# A two-helix minibinder against a WecB/TagA/CpsF transferase

The starting design is a 76-residue minibinder that lays two helices across a UDP-N-acetyl-D-mannosaminuronic acid transferase from Anaerosporobacter. The target sequence may represent one domain of the protein.

Target: MKNKTNVMGVGLDVISVLAFSQKLKEFLLNDCLNVVFLITAKTLEYANEEEEFRNSLACADYILPSQEMLLDLAYPHIYENANYVSDFHKLQLSLRNMDCTKKTVFVVSDMVNQVESFLNYKRRTEERFIVVGSYMGDITENEDLVINEINAAAPDILVLALESPEQELWIARNNTKLNAKLCLVLADIKDGMLKEYNEIPTIIKRLGLQGIYHHVKAWKPLKQVNASRTFKKKLENYNNNNIK

Starting binder: SPASHLSRRERERLLRRARRKRRQAIRALMYYASQARYHMANGLLTDDIKEELSDGIFEAIYRIEQAEEVEEFLMQ

Predicted structure:
Amino acid sequence: MKNKTNVMGVGLDVISVLAFSQKLKEFLLNDCLNVVFLITAKTLEYANEEEEFRNSLACADYILPSQEMLLDLAYPHIYENANYVSDFHKLQLSLRNMDCTKKTVFVVSDMVNQVESFLNYKRRTEERFIVVGSYMGDITENEDLVINEINAAAPDILVLALESPEQELWIARNNTKLNAKLCLVLADIKDGMLKEYNEIPTIIKRLGLQGIYHHVKAWKPLKQVNASRTFKKKLENYNNNNIK
Amino acid sequence: SPASHLSRRERERLLRRARRKRRQAIRALMYYASQARYHMANGLLTDDIKEELSDGIFEAIYRIEQAEEVEEFLMQ
């Protein structure tokens, strides 16, 4: 059963992590594109300020919170006992729990490796989501090029991790032209969950944790370099398996 | 602003909740930092422990920043 709640005039979908895992599996078996928006408080501000943006949200099959706070603002009240998809981490759990074969992914973002890691969260022995293409440029400057690159890859999953409101408006304009089964539009994930800290985070400085922070940061895998090599290898393997 | 239609009582309640979540995330950050120092000092780091502790530290930083964003949103 699909439930909606209202947050500042926008209908958000209320669904458990487990139920959304099943829904995602269903989307990947469909022969048409299903669109999922993860939204922020900033996205809601855009929807209240700009009618065109508010109308563009209608193209989504699911509009989910990327921040738990959005459910705190919801009317009517949401029962606390269910494990709802209430933020990006809960989406990761839905993806992890999804029982599916390997799926191909096209990423529209300059954070391709971080998006791949996000999708394959805590998968130890086999990554289920394989990036087979990406686009890192301005999507409004070359719309036909971007569409053509996506469609040539014919991915199972299309992921946008770009700026709002442009990415949502882009999908609203182009969703009928896209050759994919599931589209995830991840508002502000680059400035949130996937944020790269080129400088020491403010809270680390305030708490005097700089010394340990430098050690811990160095422990993280060199995902950008390794994932670039992995991406090229995965693309080669994909092309070899699909070239006649 | 979208927050402007909240009553004073509702805004104060939501601010208290955001502050509580921020304090909880700071405690988690301090815990993981302490664990990282302990394991380094005693030669107990493994790849699994490094992953767990770094994940915990960056998750805590993320939660702190989300809570601060909520506070800023409510104070507009």

The middle portions of both binder helices cover a largely hydrophobic target surface running from Y197 to K220. The binder's two ends reach a second patch around target M8, A41, E45, M69 and L73. All structures and changes in binding described here are computational predictions, unconfirmed by experiment.

Each design is built on, and compared with, the best design so far. Swaps always name binder positions.

## 1. What does I61→F + F73→I do?

Binder I61 nestles among target Y197, P201, I203, I204 and Y213, while F73 rests on target A41 and M69. The pair is predicted to be severely damaging. No reliable binding pose emerges. A ring may be too bulky at 61, though the smaller residue at 73 could also contribute.

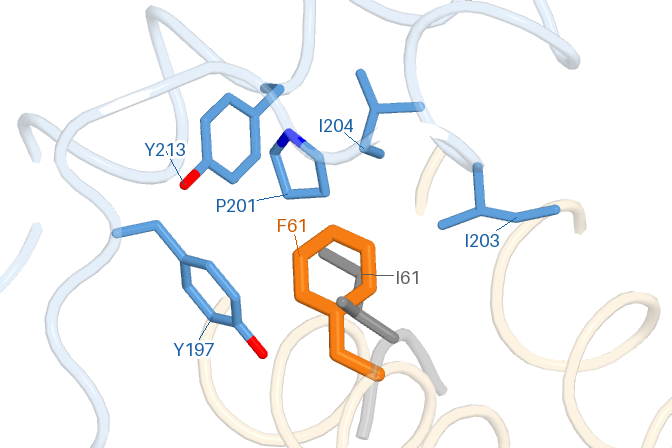
I61→F beside target Y197, P201, I203, I204 and Y213, with the old side chain gray, the new one orange and target residues blue. In every panel, a dashed line is a polar contact in that particular model; the description keeps to bonds found in a majority of the models.

## 2. How does F58→L + Y62→Q fare?

Binder F58 lies against target Y197, Y213, K217 and K220, and Y62 against target G192 and M193. This design ranks far lower. L58 only grazes the target, Q62 finds no lasting partner, and binder E65 loses its hydrogen bond to target Y197. The broad rings probably cover surface that their replacements cannot.

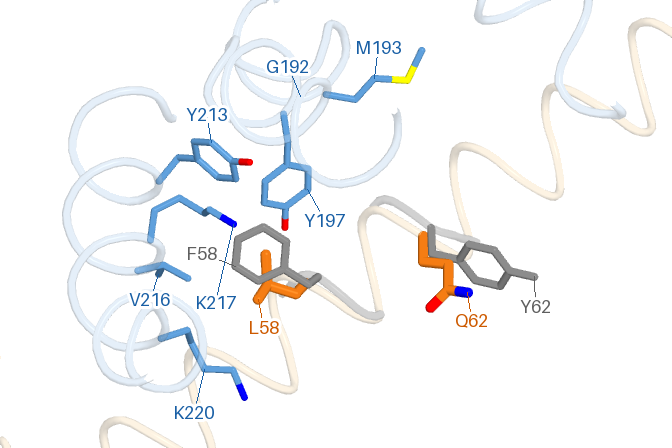
F58→L + Y62→Q near target G192, M193, Y197, Y213, K217 and K220.

## 3. What comes of I26→F + F58→H?

Binder I26 brushes target I203 and L207, and F58 spans the target's Y197, Y213, K217 and K220. The design ranks lower. F26 meets L207, but binder M30 loses that contact and L29 loses I203. H58 hydrogen-bonds to Y213 yet gives up both lysines, so the new contacts seem not to repay the lost packing.

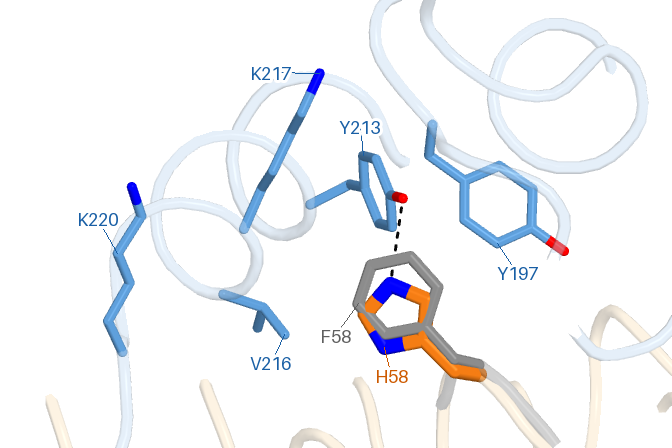
F58→H among target Y197, Y213, V216, K217 and K220.

## 4. What is the effect of H5→L + F73→I?

Binder H5, in the N-terminal loop, skims target M8, and F73 touches target A41 and M69. Together the swaps are predicted to be damaging. L5 settles on M8, but I73 no longer reaches A41, which may be the cost. Since F73→I keeps a pose here, I61→F becomes the likelier culprit in design 1.

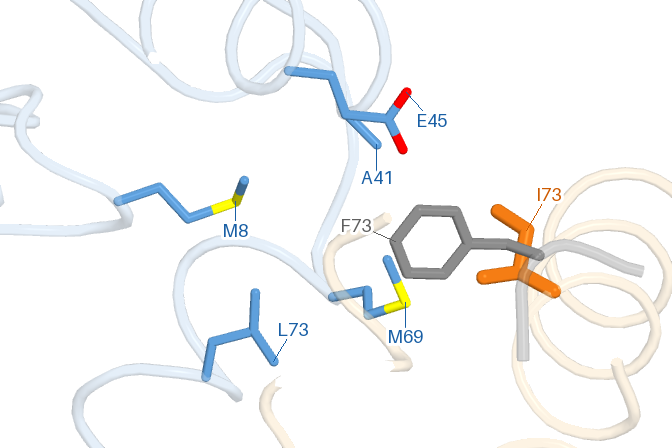
F73→I with target M8, A41, E45, M69 and L73.

## 5. Where does Q66→E + Q76→S lead?

Both binder glutamines make only glancing contact, Q66 with target Q67 and Q76 with target E45. The result ranks lower. E66 hydrogen-bonds to the backbone of target E68 but sits near its negative charge, and S76 has no steady partner. Repulsion may outweigh the new bond, and binder E65 also lets go of target Y197.

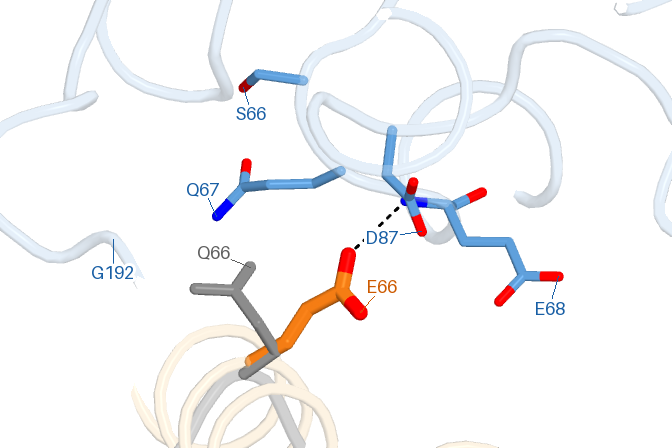
Q66→E near target S66, Q67, E68 and D87.

## 6. What happens with L29→V + M30→A?

On the first helix, binder L29 contacts target I203, I204 and L209, while M30 covers target L207 and L209. The change is predicted to be highly damaging. V29 scarcely reaches the patch and A30 loses it. Shorter side chains probably leave this greasy surface poorly buried.

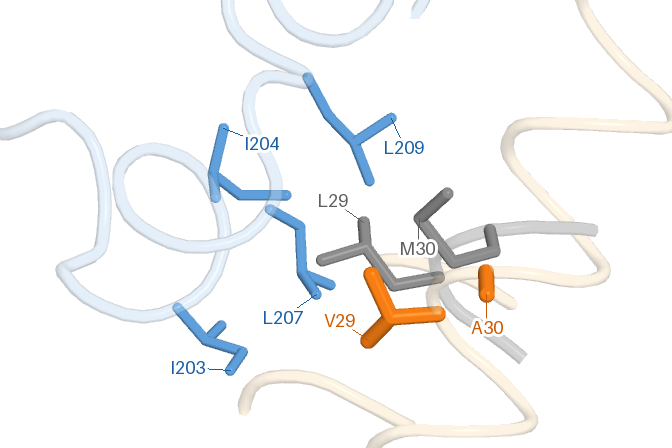
L29→V + M30→A facing target I203, I204, L207 and L209.

## 7. How does S54→I + F73→G turn out?

Binder S54 lightly touches target V216 and K220, and F73 sits on target A41 and M69. This design ranks much lower. I54 gains packing against target V216, W219 and K220, but G73 holds nothing and the pose shifts. Losing the ring and putting a flexible glycine in a helix may be responsible, although I54 could also displace the binder.

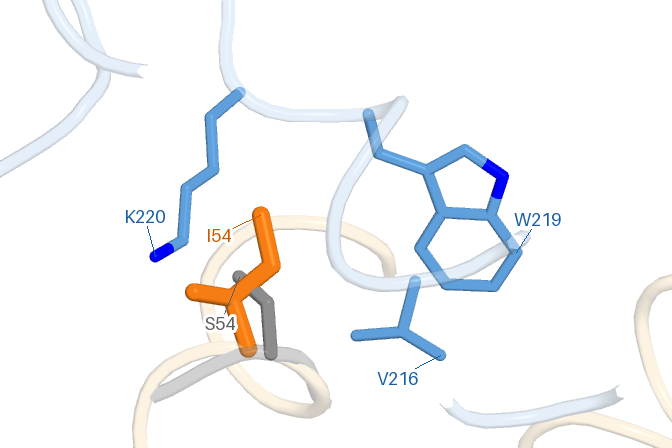
S54→I by target V216, W219 and K220, with the old binder laid onto the new pose.

## 8. What follows from I26→E + R37→A?

Binder I26 sits at the edge of target I203 and L207, and R37 leans on target I212. The pair ranks far lower. E26 touches I203 and forms a salt bridge with target R206, but A37 nearly loses I212, and binder A36 loses it too. The bridge may not offset lost packing and a charge placed beside hydrophobic residues.

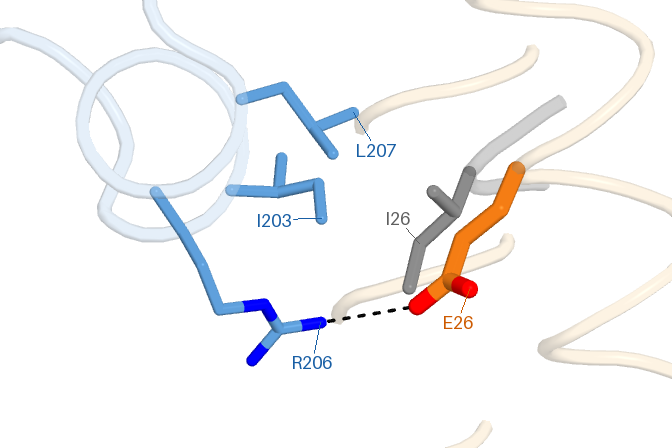
I26→E near target I203, R206 and L207.

## 9. What does H5→W + V70→D do?

Binder H5 makes slight contact with target M8, and V70 rests on target M69. The combination is predicted to be advantageous and becomes the best design so far, so both swaps carry forward.

W5 spreads over target M8, E45 and L73 and hydrogen-bonds to E45. D70 keeps the M69 contact and adds a hydrogen bond to target Q67, while binder L74 now meets M69 as well. Both swaps suit a patch that mixes polar and nonpolar groups, and their shares of the gain cannot be separated.

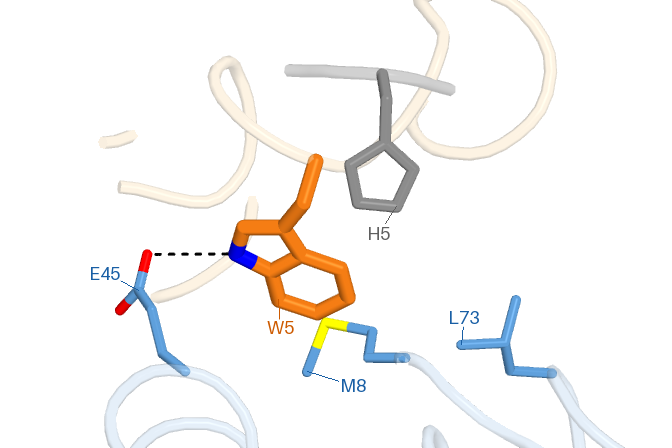
H5→W with target M8, E45 and L73.

## 10. How does L14→D + L74→F fare?

In the best design so far, binder L14 lies on target D72 and L73, and L74 on target M69. The new design ranks far lower. Neither replacement keeps a steady contact, and binder S1 and W5 lose their hydrogen bonds to target E45. D14 is probably repelled by D72, and F74 may fit poorly.

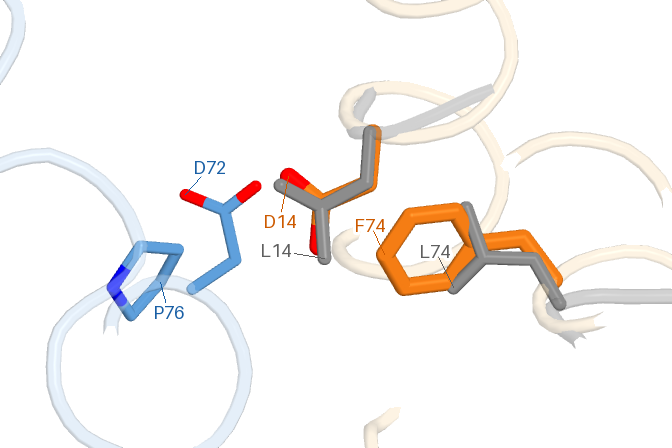
L14→D + L74→F with target D72 and P76, the old binder laid onto the new pose.

## 11. What comes of L29→K + I64→K?

Binder L29 contacts target I203, I204 and L209, and I64 meets I203 from the other helix. These swaps are predicted to be severely damaging. The binder shifts, and neither lysine stays in touch with the target. The likely reason is the cost of burying charges against a hydrophobic surface.

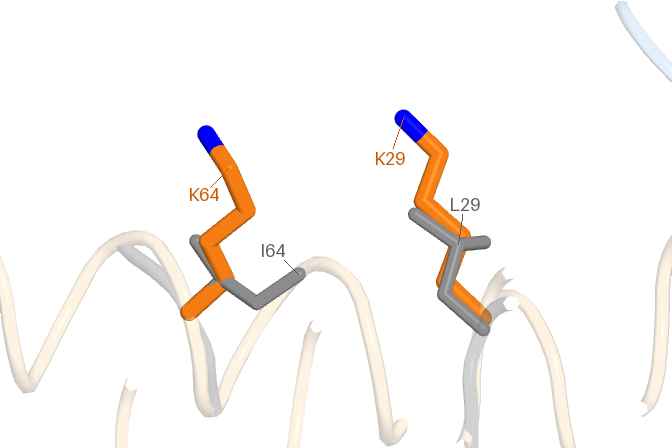
L29→K + I64→K, with the old binder laid onto the new pose and no target residues drawn.

## 12. What is the effect of I61→W + F73→V?

Binder I61 now fits against target P201, I204 and Y213, with F73 still on target A41 and M69. The design ranks far lower. As in design 1, no dependable pose is found. Crowding at 61 is plausible, but both designs also shrink residue 73.

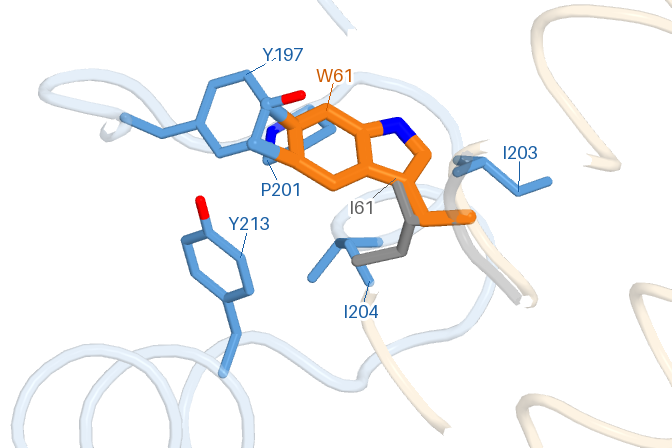
I61→W among target Y197, P201, I203, I204 and Y213.

## 13. Where does L14→A + L29→K lead?

Binder L14 covers target D72 and L73, while L29 sits on target I203, I204 and L209. The predicted damage is large. The binder has no well-defined pose, so there are no new contacts to inspect. Removing a leucine from each patch may loosen both at once.

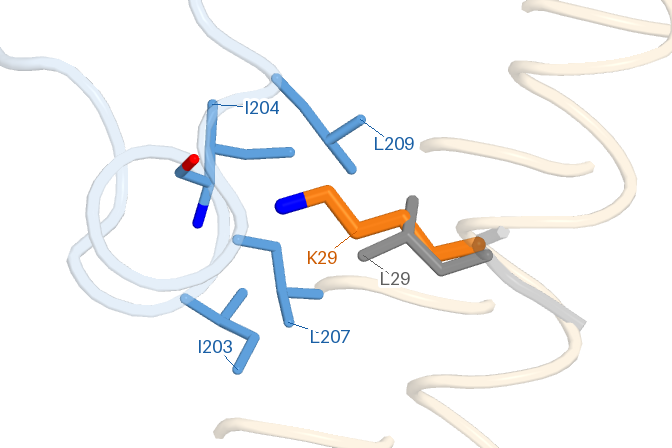
L29→K near target I203, I204, L207 and L209, with the variant laid onto the earlier design's pose.

## 14. What happens with L14→F + I61→E?

Binder L14 touches target D72 and L73, and I61 touches target P201, I204 and Y213. This pair ranks much lower. F14 keeps its neighbours and adds target M69. E61 hydrogen-bonds to Y213 but loses I204, and binder I26 and L29 both lose target I203. A charge in this hydrophobic cluster is the more likely problem.

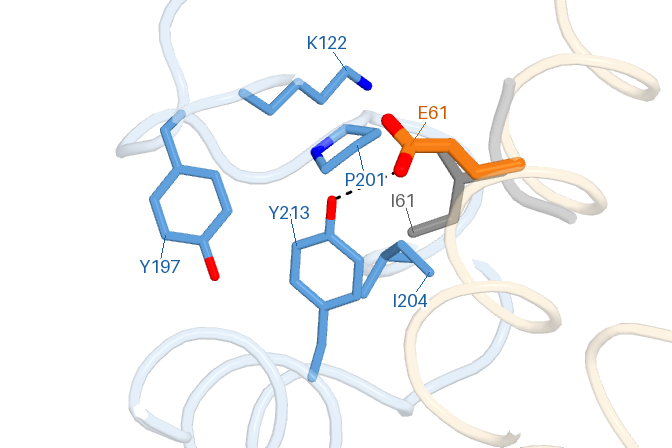
I61→E with target Y197, P201, I204 and Y213.

## 15. How does F58→W + F73→I turn out?

Binder F58 rests on target Y213, K217 and K220, and F73 on target A41 and M69. The change is predicted to be damaging. W58 keeps Y213 but trades the lysines for target Y197 and L222, while I73 only brushes target Q67 and M69. Either loss of packing could explain the drop.

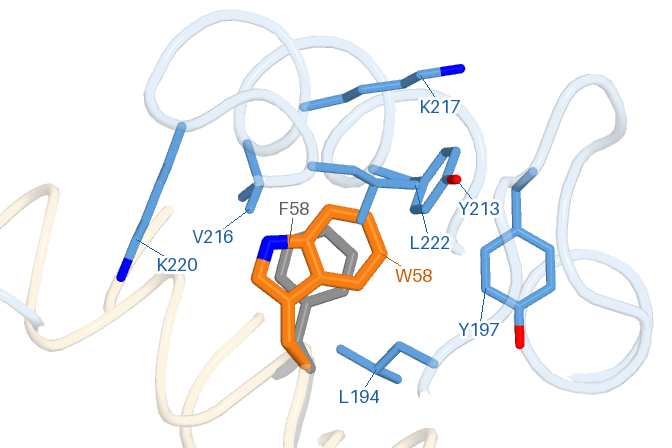
F58→W among target Y197, Y213, K217, K220 and L222.

## 16. What follows from E51→Y + F58→W?

Binder E51 grazes target K122, and F58 lies across target Y213, K217 and K220. The design ranks lower. Y51 merely skims target R123 and R124, and W58 retains only Y213. Leucine, histidine and tryptophan at 58 all give up packing on the lysines, which suggests that phenylalanine fits this surface particularly well.

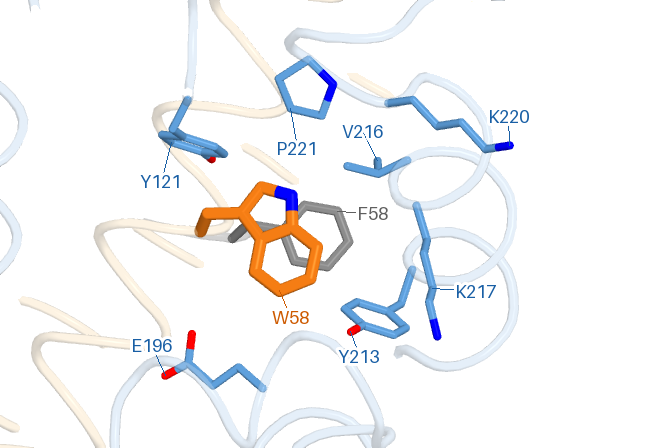
F58→W with target Y213, V216, K217 and K220.

## 17. What does K21→R + F73→Y do?

Binder K21 forms salt bridges with target E68 and D72, and F73 contacts target A41 and M69. This design ranks higher, and both swaps are kept.

R21 still lies against E68 but bridges only to D72. Y73 preserves the ring's contacts, adds target K42 and hydrogen-bonds to target E45. Binder W5 loses its own bond to E45 but gains target L44 and N48. The added hydroxyl plausibly helps by reaching a polar partner without sacrificing packing, though R21 may share the credit.

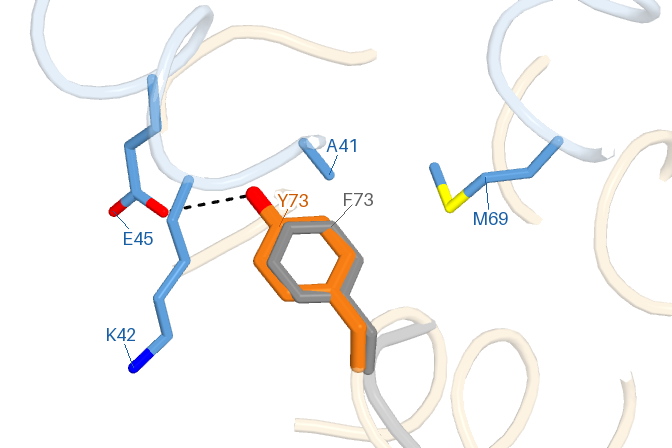
F73→Y beside target A41, K42, E45 and M69.

## Which design ranks highest?

Design 17, carrying H5→W + K21→R + V70→D + F73→Y, is the overall best. It ranks far higher than the start, and its interface is predicted with confidence.

Final binder: SPASWLSRRERERLLRRARRRRRQAIRALMYYASQARYHMANGLLTDDIKEELSDGIFEAIYRIEQAEEDEEYLMQ

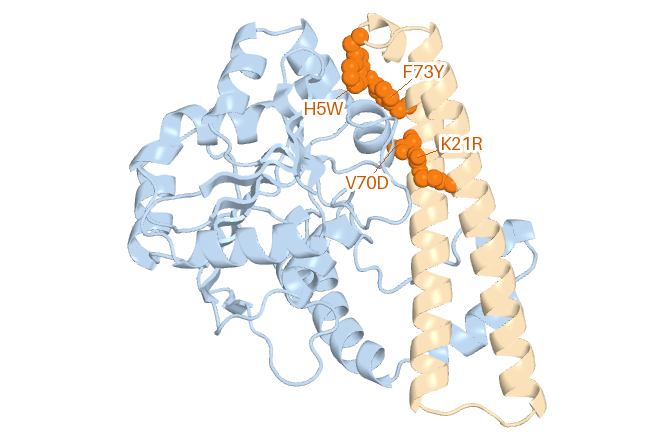
The final complex, with the target pale blue, the binder pale orange and the side chains that differ from the start as orange spheres.

## What does this target want from a binder?

Because the swaps come in pairs, preferences at single positions are inferences. The predictions favor keeping a hydrophobic centre, with binder L29, M30, I61 and I64 against the target surface from P201 to Y213. They also favor phenylalanine at binder 58, across target Y213, K217 and K220, and retaining binder R37 on target I212 and the ring of binder Y62.

At the second patch, they favor aromatics that can both pack and hydrogen-bond, as binder W5 and Y73 do around target A41 and E45. Nearby, they favor a nonpolar residue at binder 14 against target L73, a hydrogen-bonding group such as binder D70 by target Q67, and a positive residue at binder 21 facing target D72.

The predictions argue against charges at binder 29, 61 and 64, large rings at 61, smaller side chains at 29, 30 or 73, and acidic residues next to target E68 or D72. New polar contacts appear most useful when the existing packing survives.